# A nanobody against a head decoration protein

Our target is a head decoration protein from Pseudomonadaceae, and our binder is a nanobody.

Target sequence: MSIVNEPTDDWITGSHPYNTALGTLASGTNVAARVPLGQVSATGKFVPWDPAAEDGSQVAVRLSLYPVEAGAGDAEAQMITGGSFNPDLVAWPAGTTSAQKLAAFAGTPIVLQKPV

Starting nanobody: QVQLVESGGGLVQPGRSLRLSCAASGYTISTYSNAWYRQAPGKQRELVASIWRSGGTNYADSVKGRFTISRDNGKNTVYLQMNSLKPEDTAVYYCNVNAGMYWGQGTQVTVSS

The two are predicted to dock like this:
């Protein structure tokens, strides 16, 4: 039996456990860890969050837990559904404003806050 | 394997125009956001322009009204149209896709009076 030590970082910022659930990342999308994800209403599949979209993915509802390769087809992956995380370590799409970051997960079980 | 190849850079006089291209292979550019960054010698890399998956655009204040980001999904290529170039625009320009996951190797733009 081996023990794997993970590096400590400032990613998790709450005292409560975070939650995950399986989701389908839609084909055509490779995603790094800690990427905001939205859900497409017509398919139920997840894509990178796009606040200007009109297909349901304009609402950030999950974070990717680890890199997921869905470039050649749909991929099922565990995704973060709730918890407290450091907004400075989120992999925001280029051009995301401070206001968009503050509001991205509003109303979801995901809370963004800097370390205490 | 994902590759991004920037082209269209060069030496130009102030007030002239250039169009940068970023041709992608192994990745479909329409599935995530795309961006152009630039880095002048001794400076931090800065965001110049970005385009959302849905087509909405954002620009740095220093380039608004002069630069236009666009893409051609059929050619799998992202563009940066740079008009009214200034010496301050001198930098290596990098394309970026997929929330910082993939970067090109850069193309030099020099605006010299």
């Amino acid at each position: 039996m081996s023990i794997v030590n993970e590096p400590t970082d400032d990613w998790i910022t709450g005292s409560h456990p975070y939650n995950t659930a399986l989701g389908t990342l839609a084909s055509g999308t490779n995603v790094a860890a800690r990427v905001p994800l939205g859900q497409v209403s017509a398919t139920g599949k997840f894509v990178p969050w796009d606040p200007a979209a009109e297909d349901g993915s304009q609402v950030a509802v999950r974070l990717s837990l680890y890199p997921v390769e869905a470039g050649a087809g749909d991929a099922e992956a565990q995704m973060i559904t709730g918890g407290s995380f450091n907004p400075d370590l989120v992999a925001w799409p280029a051009g995301t404003t401070s206001a968009q970051k503050l509001a991205a997960f509003a109303g979801t079980p995901i809370v963004l806050q800097k370390p205490v | 394997q994902v590759q991004l190849v920037e082209s269209g850079g060069g030496l130009v006089q102030p007030g002239r125009s250039l169009r940068l291209s970023c041709a992608a292979s192994g990745y479909t550019i329409s599935t995530y956001s795309n961006a152009w960054y630039r880095q002048a010698p001794g400076k931090q890399r800065e965001l110049v322009a970005s385009i959302w998956r849905s087509g909405g655009t954002n620009y740095a204040d220093s380039v608004k009204g002069r630069f236009t980001i666009s893409r051609d999904n059929g050619k799998n290529t992202v563009y940066l149209q740079m008009n009214s170039l200034k010496p301050e625009d001198t930098a290596v320009y990098y394309c970026n896709v997929n929330a910082g996951m993939y970067w090109g190797q850069g193309t030099q733009v020099t605006v010299s009076s």

Every structure and binding effect here is a computational prediction, and none comes from the laboratory. Numbering runs sequentially along each chain, without an antibody scheme.

The site is mostly loops, in three stretches of the target: Gly28 to Val35, Val47 to Ser57, which includes the acidic Asp50 and Asp55, and Ala91 to Thr96. At the start, the binder's CDR1 touches all three, CDR2 meets the second and third, and CDR3 meets the first. We compare each mutant with the best design so far, which we call the template.

## Where CDR1 and CDR2 meet the target

Y32F with G56S likely makes the nanobody a tighter binder than the starting template. The binder's Phe32 keeps the tyrosine's contacts with the target's Val35, Pro48 and Pro93 and adds Val31. These neighbors are nonpolar, so a ring without a hydroxyl may suit them. In CDR2, Ser56 only grazes the target's Ala52, while the binder's Ser54 loses touch with Ala53. We cannot divide the credit, and both mutations enter the template.

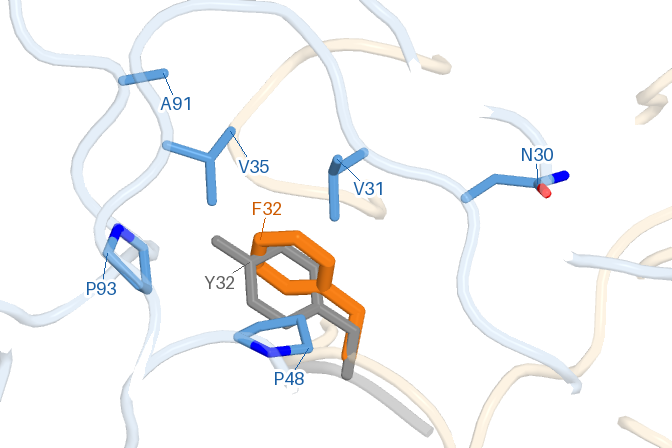
Y32F among the target's Val31, Val35, Pro48 and Pro93, with the old side chain in gray, the new one in orange and target residues in blue. These views use one predicted model apiece and draw its polar contacts as dashes; the text goes by what most predictions agree on, which may be fewer bonds.

For S33Y, W52Y and R53T, the predicted call is far worse. No reliable pose emerges, so we reason from what is removed. The binder's Trp52 lies against the target's Asp50, Pro51, Pro93 and Thr96. Its neighbor Arg53 hydrogen-bonds to the Pro48 backbone and Ser57, and brings positive charge to an acidic loop. Threonine has neither that reach nor that charge, and Tyr33 adds bulk where serine just brushed the target. The template stands.

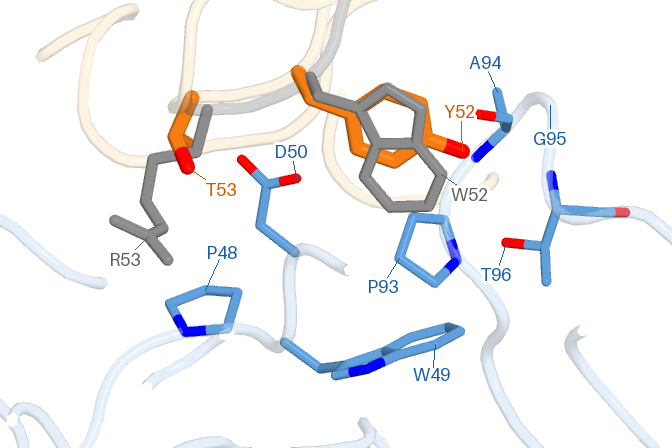
W52Y and R53T near the target's Pro48, Asp50 and Pro93, with the mutant laid onto the template's pose.

The T31I, M101Y mutant is predicted to bind less tightly than the template. The binder's Thr31 hydrogen-bonds to the backbone of the target's Gly28. Isoleucine touches Gly28, Thr29 and Asn30, but has no hydroxyl to make that bond, which may be the cost. In CDR3, Tyr101 rests on the target's Ala32 just as methionine does. We keep neither mutation.

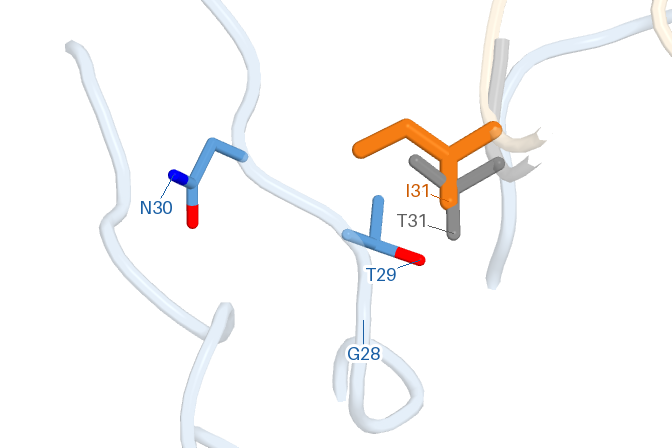
T31I beside the target's Gly28, Thr29 and Asn30.

## CDR3 and the neighboring loops

Should the binder carry Y27L, A99K and M101Y, its affinity is expected to fall sharply. Tyr101 now spreads across the target's Asn30, Val31, Ala32 and Pro67. But Leu27 gives up the tyrosine's contact with Asn30, Lys99 gives up the alanine's contact with Ala91, and the binder's Phe32 comes away from Val35 and Pro48. Extra contact in CDR3 apparently cannot repay those losses, and the template stays.

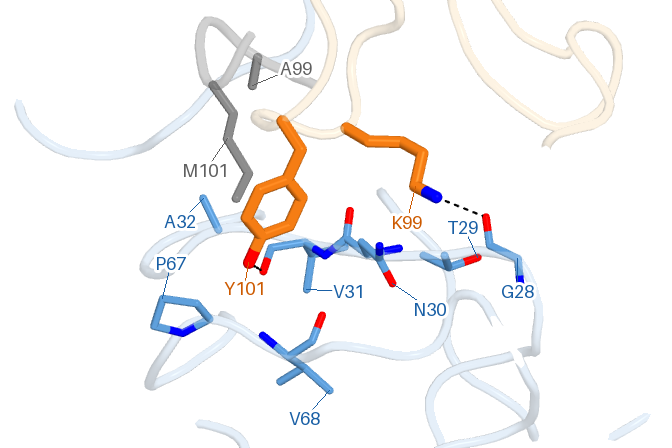
M101Y and A99K near the target's Asn30, Val31, Ala32 and Pro67.

Against this target, the Y27L, N98I mutant is modelled as a much worse binder than the template. Leu27 again has no stable partner. The binder's Asn98 hydrogen-bonds to the backbone of the target's Asn30, whereas nonpolar Ile98 lies against Ala91. New hydrogen bonds form with the target's Trp92 and Ala94, but the binder's Thr31 leaves Gly28 and Phe32 leaves Pro48. This suggests a shift away from the Asn30 loop, and we drop both mutations.

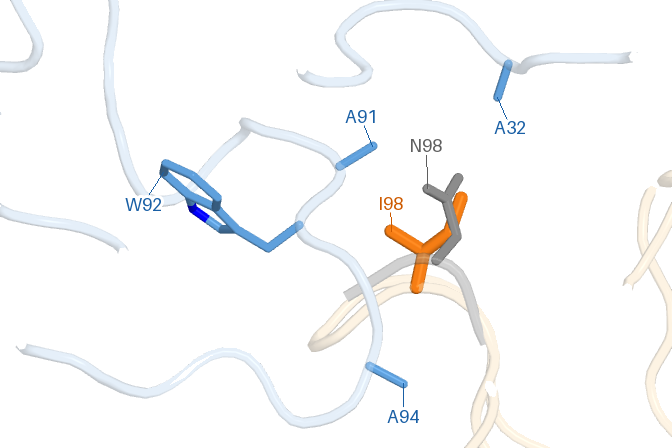
N98I near the target's Ala91, Trp92 and Ala94, with the template laid onto the new pose.

The expected effect of S33I, W52R and N98Y on affinity is strongly detrimental, and the binder cannot be placed with confidence. Arg52 trades a broad ring against the target's prolines for a flexible, charged chain. Ile33 adds bulk near the target's Pro93, and Tyr98 replaces the amide that bonds to Asn30. Any of these could be responsible, and none is kept.

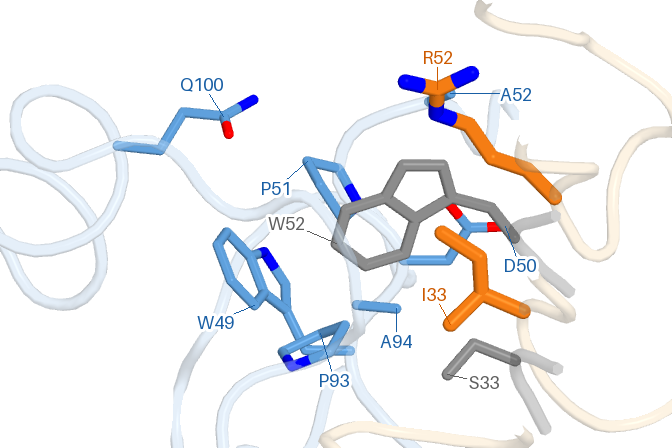
W52R and S33I near the target's Asp50, Pro51, Pro93 and Ala94.

T31L, S54W and N98F likely make a far looser binder, again without a dependable pose. In the template, these binder positions hydrogen-bond to the target's Gly28, Asp50 and Asn30, respectively. Each small polar side chain becomes a larger hydrophobic one, plausibly leaving those partners unsatisfied. The template is unchanged.

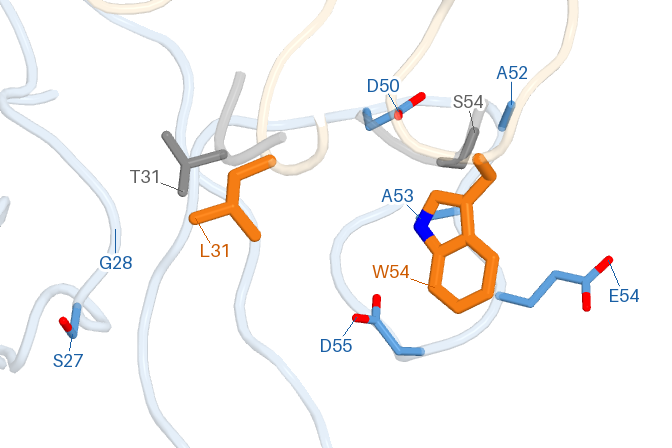
S54W and T31L near the target's Asp50, Ala52 and Gly28.

## Around the target's Pro48 and Pro93

For F32L with S33T, the predicted call is better. The binder's Leu32 holds the target's Pro48 and touches Asn30, but gives up Val31, Val35 and Pro93. Thr33, a methyl group larger than serine, now sits against Pro93. The binder's Trp52 trades Thr96 for Ala52 and a hydrogen bond to the Ala94 backbone, and its Asn58 reaches Gly95. The gain may come from this closer seating of CDR2, and the pair joins the template.

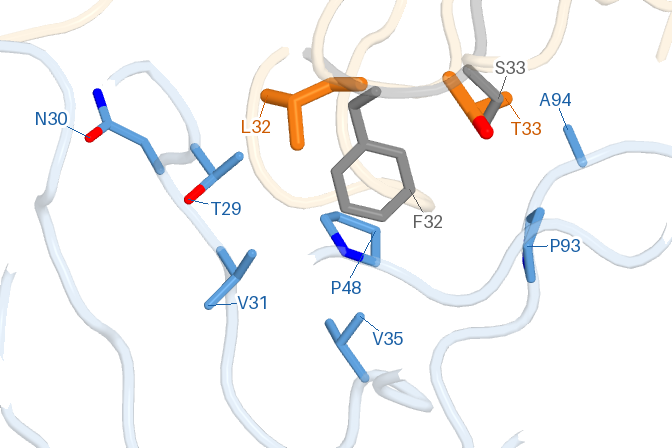
F32L and S33T near the target's Asn30, Pro48 and Pro93.

The L32F, T33D, S56F mutant is predicted to bind more tightly than that template. Back at binder position 32, phenylalanine spans the target's Val35, Pro48 and Pro93. Asp33 keeps the Pro93 contact and adds a hydrogen bond to the Ala94 backbone, a natural role for a short carboxylate. Phe56 lies against the target's Ala52, which serine only skimmed. Each could contribute, and all three go forward.

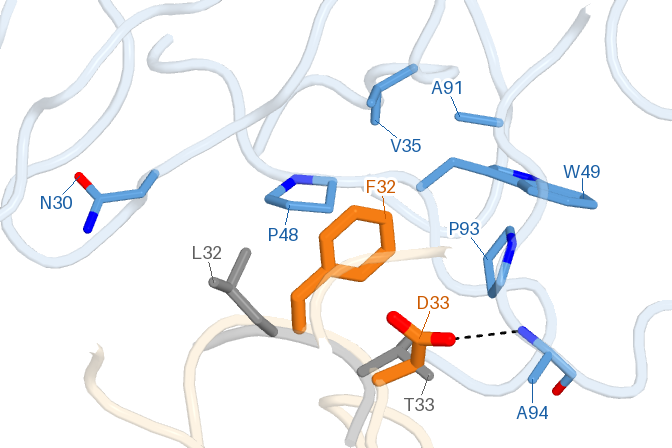
L32F and T33D near the target's Val35, Pro48, Pro93 and Ala94.

Should the binder carry A35L, S54T and N98R, its predicted affinity drops steeply, and no convincing pose remains. The binder's Ala35 just reaches the target's Ala94, so leucine may crowd that spot. Arg98 is much longer than the asparagine that bonds to the target's Asn30, while Thr54 at least keeps a hydroxyl for Asp50. We retain the template.

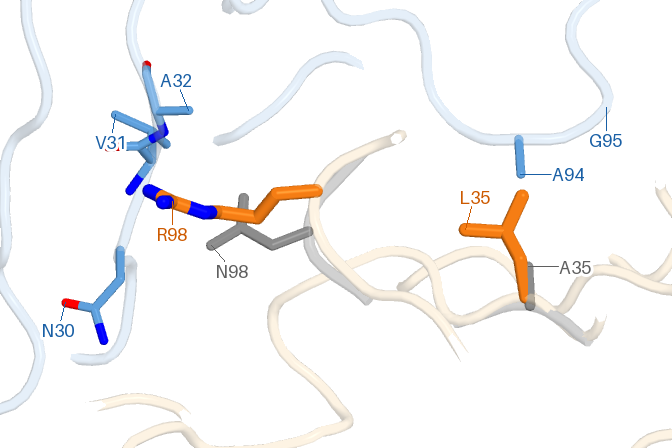
N98R and A35L near the target's Asn30 and Ala94, with the mutant laid onto the template's pose.

The F32Y, A99P mutant is computed to be a worse binder than the template. Tyr32 leaves the target's Val35, Pro48 and Pro93 for Thr29, and Pro99 loses Ala91, only brushing Ala32. The binder's Asp33 also loses its bond to Ala94 and sits near the target's Asp50, where like charges may repel. Neither mutation is adopted.

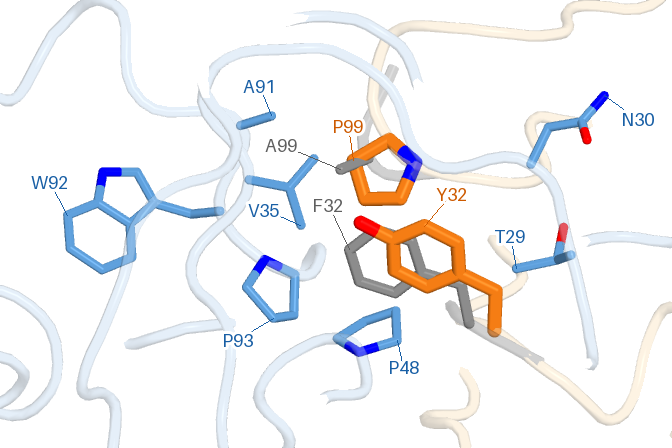
F32Y and A99P near the target's Thr29, Val35, Pro48 and Ala91.

From Y27R with F32Y, we expect essentially no effect on affinity. Arg27 touches the target's Gly71, where the tyrosine it replaces has no stable contact in this template. Tyr32 keeps the target's Val35 and Pro48, though not Pro93. So tyrosine can fit here, which hints that Pro99 is the trouble in the previous mutant. The template stays.

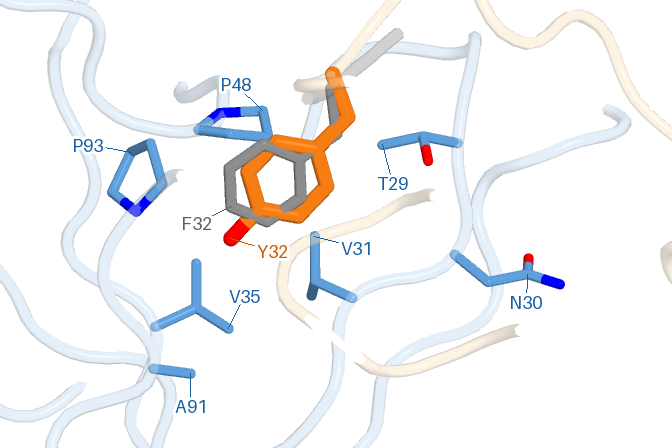
F32Y beside the target's Val35, Pro48 and Pro93.

## CDR2 between the Asp50 and Ala94 loops

F32L, R53P and S54T likely make a much looser binder. Pro53 scarcely reaches the target's Asp50, losing the arginine's contact with Val47 and its hydrogen bonds to Pro48, Asp50 and Ser57. Proline lacks even the backbone NH. The binder's Asn98 also lets go of Asn30. Thr54 still bonds to Asp50, and Leu32, here touching Val31 and Pro48, has served in an earlier template, so R53P is the chief suspect. We keep none of them.

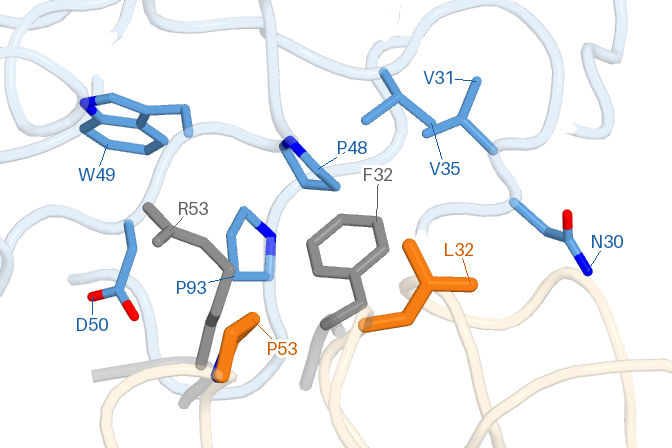
R53P and F32L near the target's Val31, Pro48 and Asp50.

For R53T with A99Y, the predicted call is far worse, with no trustworthy pose. Threonine at binder position 53 is probably too short to reach the target's Pro48 backbone and Ser57. Tyr99 also puts a large ring where alanine fits against the target's Ala91. We cannot separate the two, and the template holds.

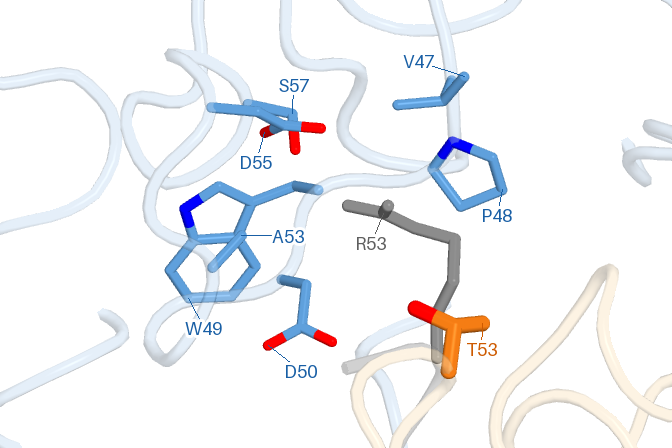
R53T near the target's Pro48, Asp50, Asp55 and Ser57, with the mutant laid onto the template's pose.

The Y27R, T31P, S50R mutant is predicted to bind far less tightly, and its placement is uncertain. Arg27 has already appeared in a neutral mutant, so suspicion falls on the others. Pro31 removes the hydroxyl facing the target's Gly28. Arg50 puts a long, charged chain where serine nestles against the target's Ala94 and bonds to its backbone. All three are discarded.

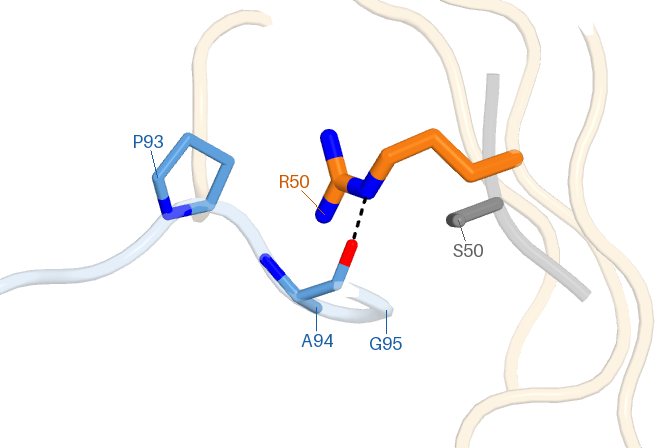
S50R beside the target's Pro93, Ala94 and Gly95.

The expected effect of S50T, S54G and N58G is severely detrimental, and no pose is credible. The glycines remove the binder's hydroxyl facing the target's Asp50 and its side chain against Gly95, and they may make CDR2 floppier. Thr50 keeps a hydroxyl but adds a branch beside the target's Ala94. We stay with the template.

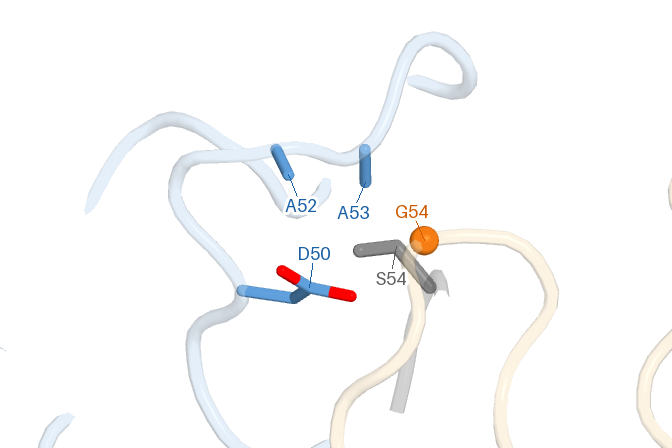
S54G beside the target's Asp50, Ala52 and Ala53.

S50W with W52M likely makes a far looser binder. Trp50 touches the target's Ala94 and Gly95 but loses the serine's hydrogen bond. Met52 keeps Asp50 and Pro93, but loses Pro51, Ala52 and the tryptophan's own bond to the Ala94 backbone. The binder's Phe32 and Asn58 also leave Pro93 and Gly95, respectively. A large ring at position 50 seems no substitute for one at 52, and the template stands.

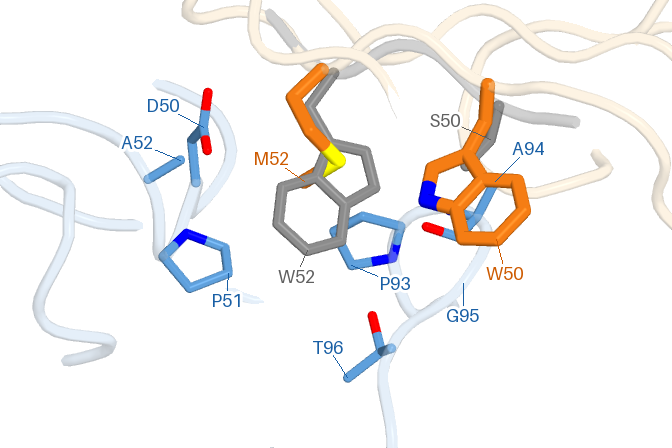
W52M and S50W near the target's Asp50, Pro51, Pro93 and Ala94.

## What this target wants

The best design is the template produced by L32F, T33D and S56F. It differs from the start by Y32F, S33D and G56F, and it is predicted to bind far better, with a confidently modelled interface.

Final nanobody: QVQLVESGGGLVQPGRSLRLSCAASGYTISTFDNAWYRQAPGKQRELVASIWRSGFTNYADSVKGRFTISRDNGKNTVYLQMNSLKPEDTAVYYCNVNAGMYWGQGTQVTVSS

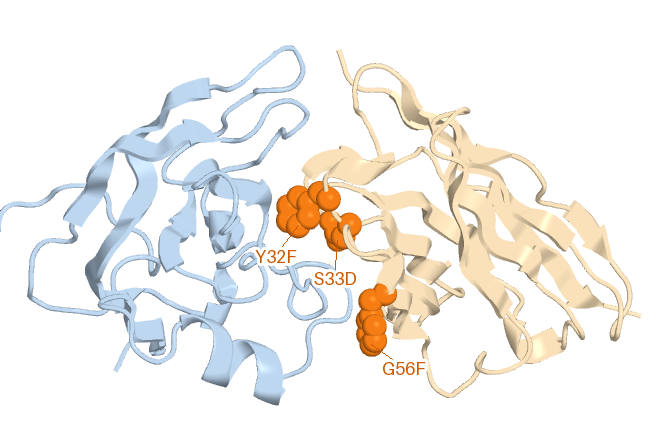
The whole final complex, with the target in pale blue, the binder in pale orange and the side chains that differ from the start as orange spheres.

Because mutations always come in groups, our lessons about single positions are inferences. In the binder's CDR2, the predictions favor keeping Trp52 across the target's Pro51 and Pro93, and Arg53 reaching along the acidic loop to Ser57. They favor small hydroxyl side chains on either side: Ser50 for the target's Ala94 backbone and Ser54 for Asp50. Phenylalanine fits at binder position 56, against Ala52.

In CDR1, they favor a hydrophobic side chain at 32 against the target's Pro48, with phenylalanine in the best design and leucine or tyrosine also accommodated. Position 33 suits a short polar residue, such as an aspartate bonded to the Ala94 backbone. The binder's Thr31 and Asn98 hold the backbone of the target's Gly28 and Asn30, and a small Ala99 fits against Ala91.

The predictions argue against replacing Trp52 or Arg53, placing bulky residues at binder positions 33, 50 or 99, and trading hydrogen bonds to the target's backbone for more hydrophobic contact.